# Design review: a two-helix minibinder against the sigma factor CarQ

The target is the RNA polymerase sigma factor CarQ from *Calycomorphotria hydatis*; the sequence used may be one domain of it. Sigma factors direct RNA polymerase to promoters.

Target sequence: METLNDGGRQRQQEFLVLFDESKEELRSYVGALVLNVVDADDVFQELCLTLWKKFGDFEQGTSFVAWARVIAFNAARVYWRKKASKSVAEQIPKALQALNRAYQGQSEFLELRRRLLDECIANLSKQERGFVTKIYQSGESVAQLARKAGTSEGTLYSRLSRIRQRLKKCIGRRTDG

Starting binder, 68 residues: SILDDKLEETAEDFIFSLELLLYIVESSDDSEEEKEKKIRLGMEEIVEYFGKKLMDILEMMAEEKAKQ

Every structure here, and every gain, loss or tie, is a computational estimate, not a measurement.

The site was largely helical. One greasy patch of the target comprised A32, L35, V37, A95, A98 and L99; another comprised L117, V132, Y136, L167 and I171. Basic target residues K94, R101, R113, R164 and K168 lay among them, with acidic D41 and E90 elsewhere in the site. A loop, G139 to S141, completed it.

The binder placed two helices here. Helix 1 set acids D4, E8, E12, D13 and E19 against the target's basic residues, while A11, F14, I15, F16 and L20 met its greasy surface. Helix 2 added L54, M55 and L58 near L35, W80 and V88, and K38 beside Q137.

The starting design was the first incumbent. Each variant below was compared with the incumbent of its moment.

## 1. E59M

This variant changed E59, on helix 2, to methionine. It came out level with the incumbent in the prediction, which stayed in place. E59 had only grazed the target's V88, and M59 did the same. Binder residue S28 picked up a contact with target Q137. Swapping a charge for a greasy side chain probably mattered little because the position had so slight a contact.

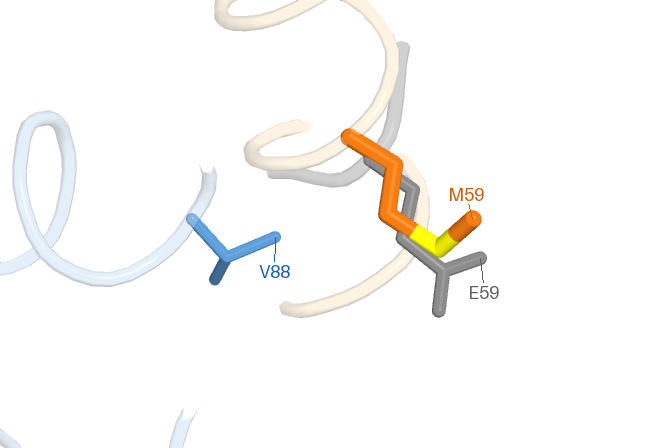
Close-up of E59M beside target residue V88, with the old side chain in gray, the new one in orange and the target's residues in blue. Throughout, dashed lines are the polar contacts of just the one model drawn; the text follows the consensus of the predictions, so the two can differ.

## 2. A11P and V47T

Two edits came together: A11P on helix 1 and V47T on helix 2. The variant came out far behind in the prediction, and the incumbent was kept. A11 had packed against the target's A98 and L99, and V47 against its L35; both contacts vanished. The binder's pose also shifted, costing D4 its salt bridge with K94 and L7 its packing on K94 and A95. Proline fits poorly inside a helix, so A11P is a plausible culprit, but the pair was never separated.

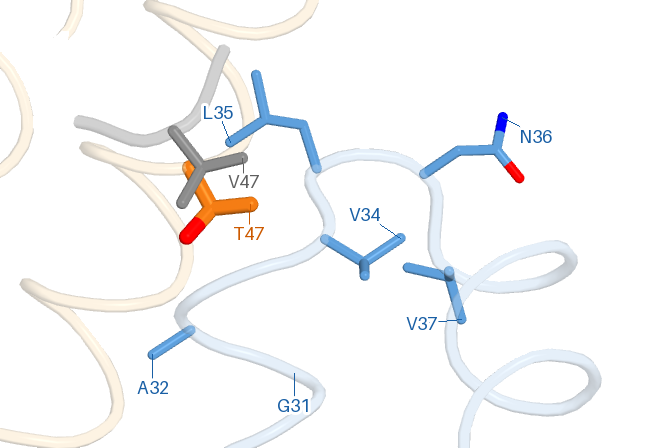
Close-up of V47T, with target residues G31, A32, V34, L35, N36 and V37 drawn.

## 3. F14Y

The single edit was F14Y, on helix 1. In the prediction it came out ahead, and F14Y was carried forward in a new incumbent. F14 had packed on the target's A32, L35 and L99. Y14 kept all three contacts, and its side chain added hydrogen bonds to the backbone of G31 and A32. Tyrosine offers an aromatic ring plus a polar group, so the extra hydrogen bonding may have helped, though one comparison cannot settle that.

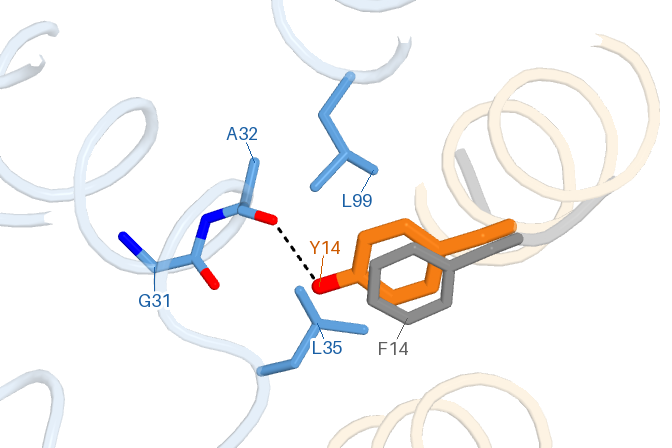
Close-up of F14Y, with target residues G31, A32, L35 and L99 drawn.

## 4. K37R and V47G

This variant paired K37R with V47G, both on helix 2. It came out ahead in the prediction, so both edits joined F14Y in the new incumbent. K37 had made no lasting contact; R37 touched the target's G139 lightly. V47 had packed on L35, whereas G47 only brushed it.

Elsewhere, binder residues I15, V25 and L54 gained contacts with target A32, Y136 and L99 respectively. Y14 lost its hydrogen bond to A32 but kept the one to G31. The smaller residue at 47 may have let neighbors settle closer, but the contacts do not prove it, and the two edits cannot be credited separately.

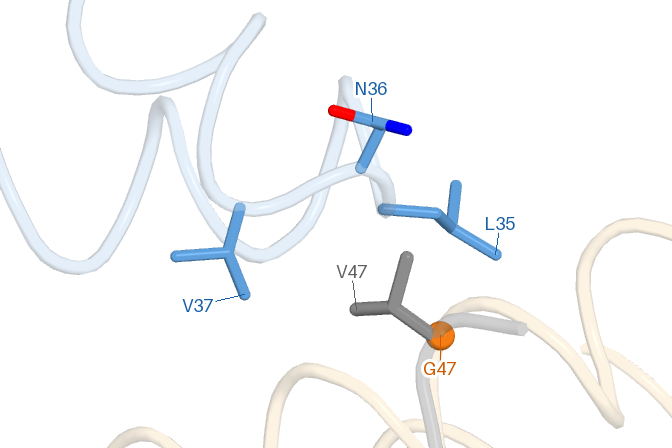
Close-up of V47G, with target residues L35, N36 and V37 drawn.

## 5. D4T and E44Q

Here D4T on helix 1 was combined with E44Q on helix 2. The result was level in the prediction, and the incumbent stayed. D4 had held a salt bridge with the target's K94; T4, which has no charge, made no lasting contact. Position 44 grazed V37 before and after. Y14 regained its hydrogen bond to the backbone of A32 and L18 reached A32, while I15 lost A32, L54 lost L35 and L58 lost W80. These mixed changes may have offset one another.

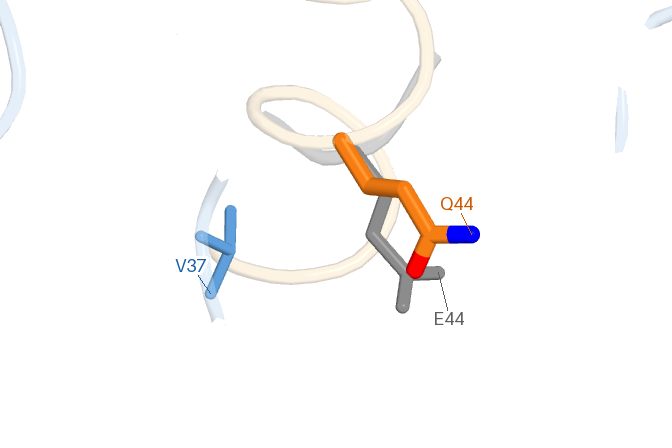
Close-up of E44Q beside target residue V37.

## 6. E45D

E45D shortened an acidic side chain on helix 2. The variant came out level in the prediction, leaving the incumbent unchanged. E45 had packed on the target's S141 and V142, with its side chain hydrogen-bonded to the backbone of V142. D45 kept all of that, and its own backbone gained a hydrogen bond to Y157. Aspartate carries the same charge and similar polarity, which probably explains the tie.

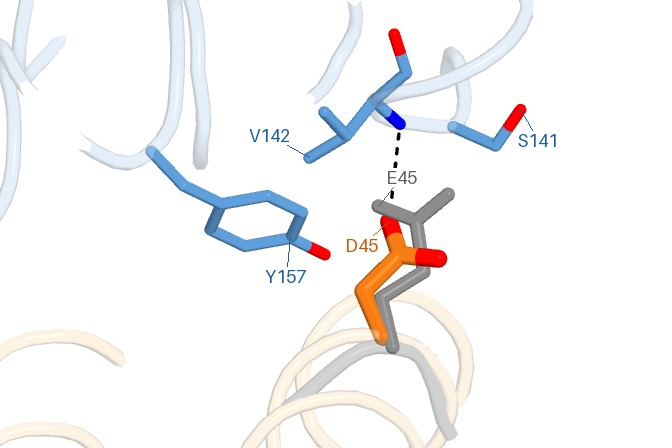
Close-up of E45D, with target residues S141, V142 and Y157 drawn.

## 7. R40Y

The edit was R40Y, on helix 2. Predicted rank was level, and R40 remained in the incumbent. R40 had packed on the target's V37 and formed a salt bridge with D41. Y40 still packed on V37, but tyrosine has no positive charge to pair with D41. The retained packing may have compensated; at least, losing this salt bridge carried no visible predicted cost.

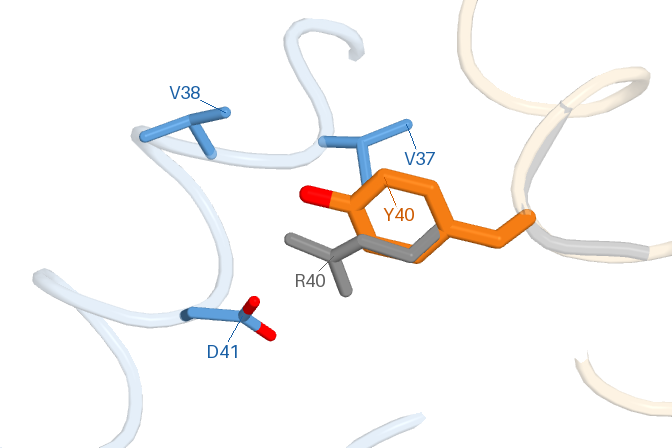
Close-up of R40Y, with target residues V37, V38 and D41 drawn.

## 8. M61Q

M61Q put a polar side chain near the end of helix 2. In the prediction the variant came out level, so the incumbent was retained. M61 had packed on the target's Q91 and K94; Q61 held on to Q91 only. L58 also lost its contact with W80. Glutamine can sit comfortably beside polar Q91, which may be why the change was tolerated.

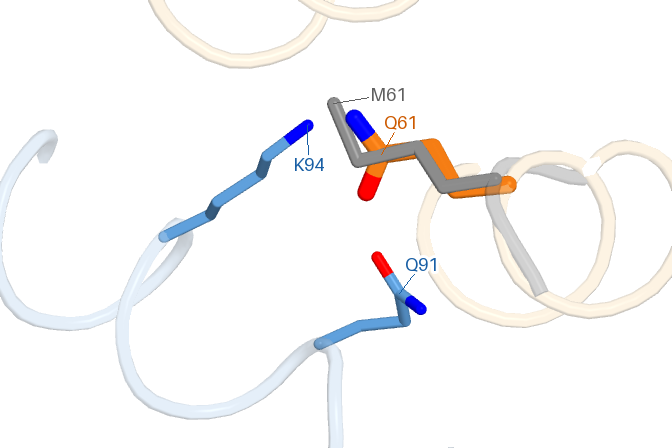
Close-up of M61Q, with target residues Q91 and K94 drawn.

## 9. F50Y and L54R

Two helix 2 edits were made together, F50Y and L54R. This variant came out far behind in the prediction and was not carried forward. F50 had lightly touched the target's L35 and R164; Y50 formed a hydrogen bond to R164. L54 had packed on L35 and L99, but R54 made no lasting contact.

The pose shifted, and D4 and L7 lost their contacts with K94 and A95. A charged arginine suits a greasy pocket badly, so L54R is the likelier problem, though the pair leaves this unproven.

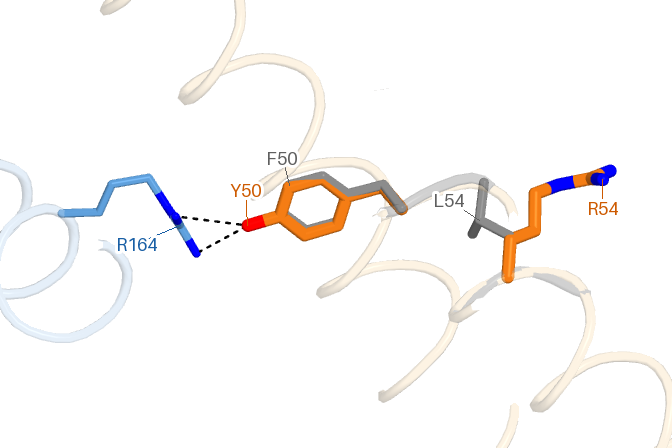
Close-up of L54R and F50Y, with the old binder laid onto the new pose and target residue R164 drawn.

## 10. E8D

E8D shortened another acid, this time on helix 1. It came out level in the prediction, and E8 stayed. E8 had packed on the target's A98 and formed a salt bridge with R101. D8 gave up the A98 packing but kept the salt bridge. Preserving the negative charge opposite R101 probably accounts for the tie.

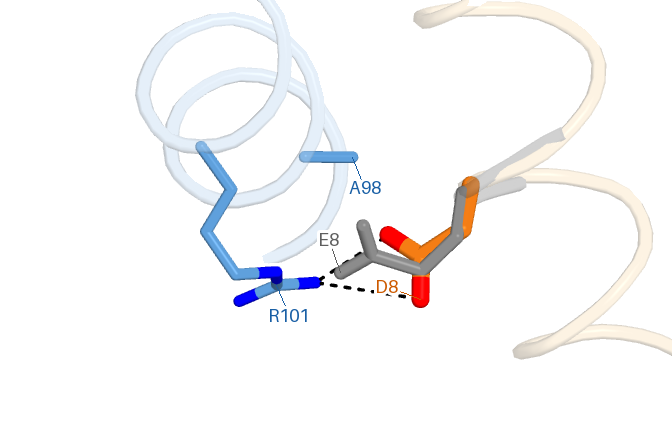
Close-up of E8D, with target residues A98 and R101 drawn.

## 11. K38A

K38A removed a long, charged side chain at the start of helix 2. The variant came out level in the prediction, with no change of incumbent. K38's side chain had hydrogen-bonded to the backbone of the target's Q137 and packed on Q137 and G139; A38 only grazed Y136 and Q137. I24 lost its backbone hydrogen bond to Q137 and its packing there, and V25 lost Y136. Those losses would suggest a penalty, so the contacts do not explain the tie.

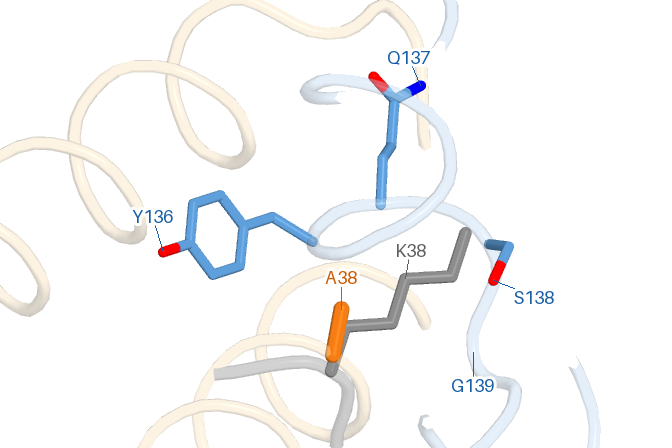
Close-up of K38A, with target residues Y136, Q137, S138 and G139 drawn.

## 12. A62S

The edit A62S, on helix 2, added a small polar group. Its predicted standing was level, and A62 was kept. A62 had packed on the target's V88; S62 instead made a side-chain hydrogen bond to the backbone of S87. E59 gained hydrogen bonds to S85 and S87, while E19 lost L117 and L58 lost W80. Polar gains may have balanced lost packing.

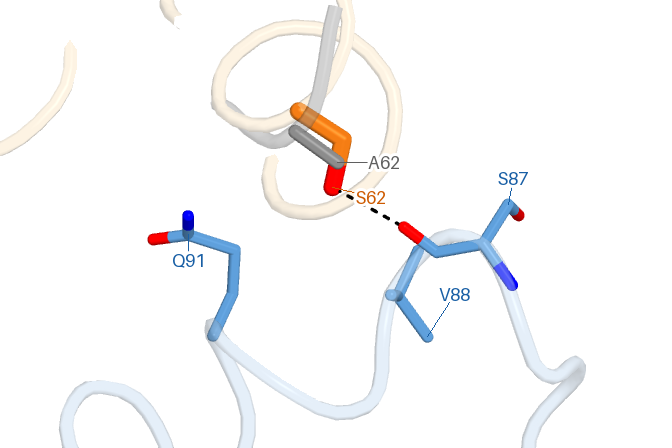
Close-up of A62S, with target residues S87, V88 and Q91 drawn.

## 13. L21A and I24T

L21A and I24T both trimmed greasy side chains on helix 1. Together they came out level in the prediction, and neither was adopted. A21 still packed on the target's Y136. T24 kept its neighbors V132, Y136 and Q137, along with the backbone hydrogen bond to Q137. The conserved contacts fit the tie, although L58 lost W80.

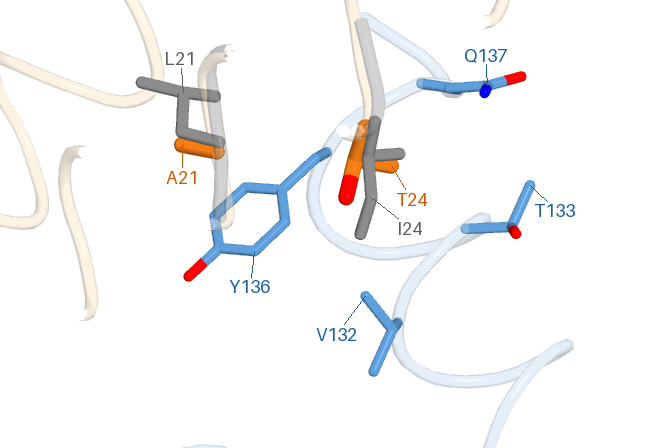
Close-up of I24T and L21A, with target residues V132, T133, Y136 and Q137 drawn.

## 14. Y14F

Y14F returned position 14 to phenylalanine, now alongside R37 and G47. The variant came out level in the prediction, and the incumbent kept Y14. F14 retained the packing on the target's A32, L35 and L99 but lost the hydrogen bond to G31's backbone; L58 also lost W80. The shared aromatic ring may do most of the work here. The tie tempers the earlier case for the tyrosine's hydrogen bonding.

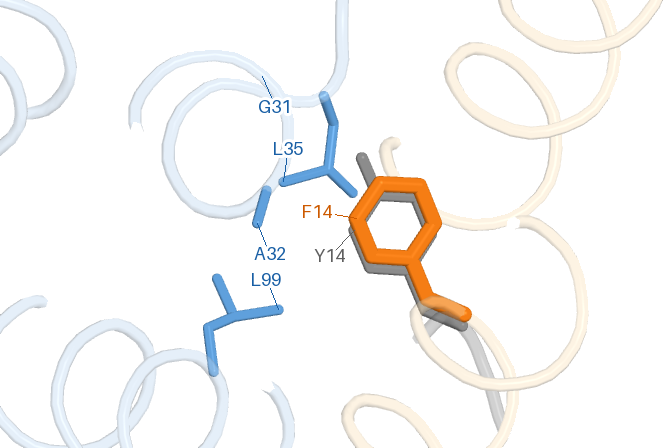
Close-up of Y14F, with target residues G31, A32, L35 and L99 drawn.

## 15. E19D and I24T

E19D and I24T were combined on helix 1. The pair came out level in the prediction, so the incumbent stood. E19 had packed on the target's Q106 and L117 and formed a salt bridge with R113; D19 only grazed Q106, R114 and L117. T24 kept Y136, Q137 and its backbone hydrogen bond but lost V132. F16 also lost L117. Aspartate's shorter reach may explain the lost salt bridge, but not the absence of a penalty.

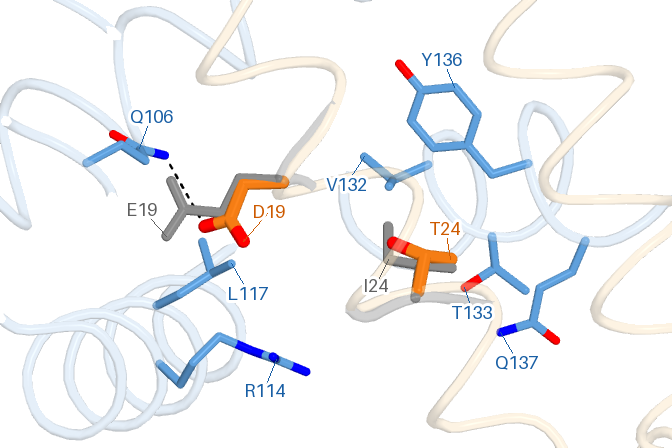
Close-up of I24T and E19D, with target residues Q106, R114, L117, V132, T133, Y136 and Q137 drawn.

## The best design

The overall best was the variant from trial 4, carrying F14Y, K37R and V47G. It came out far ahead of the starting design in the prediction.

Final binder sequence: SILDDKLEETAEDYIFSLELLLYIVESSDDSEEEKERKIRLGMEEIGEYFGKKLMDILEMMAEEKAKQ

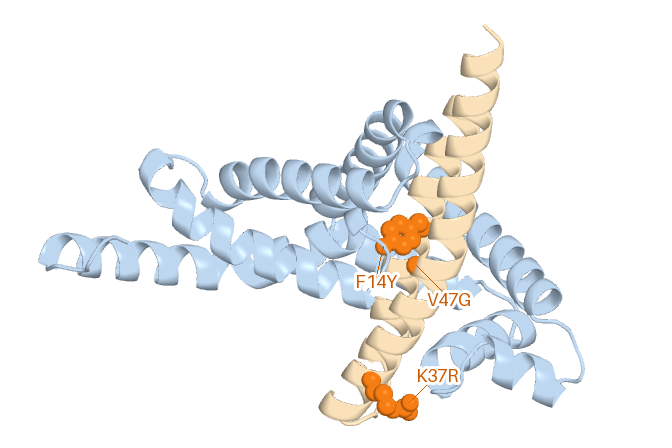
The whole final complex, with the target in pale blue, the binder in pale orange and the side chains that differ from the start as orange spheres.

## What this target wants from a binder

The predictions favor a greasy core on both helices. Position 14 wants an aromatic ring against the target's A32, L35 and L99; tyrosine came out ahead once, but phenylalanine later tied with it. Leucine at 54 looks worth keeping against L35 and L99, and arginine there looks risky, though it was tried only with F50Y. F16, L20 and Y23 make broad contacts but were never varied, so their importance is inferred.

Acids on helix 1 suit the target's basic residues. Aspartate served as well as glutamate at 8, while the ties for D4T and E19D, each in a pair, suggest that no single salt bridge there is decisive. Positions 24, 38, 40, 45, 59, 61 and 62 tolerated the edits tried, making them reasonable places to adjust other properties.

At 47, glycine is favored alongside R37; threonine appeared only with A11P, so it remains unjudged. The main things to avoid are proline within helix 1 and charge buried in the greasy patch. Both warnings come from paired edits, and testing A11P and L54R alone would sharpen them.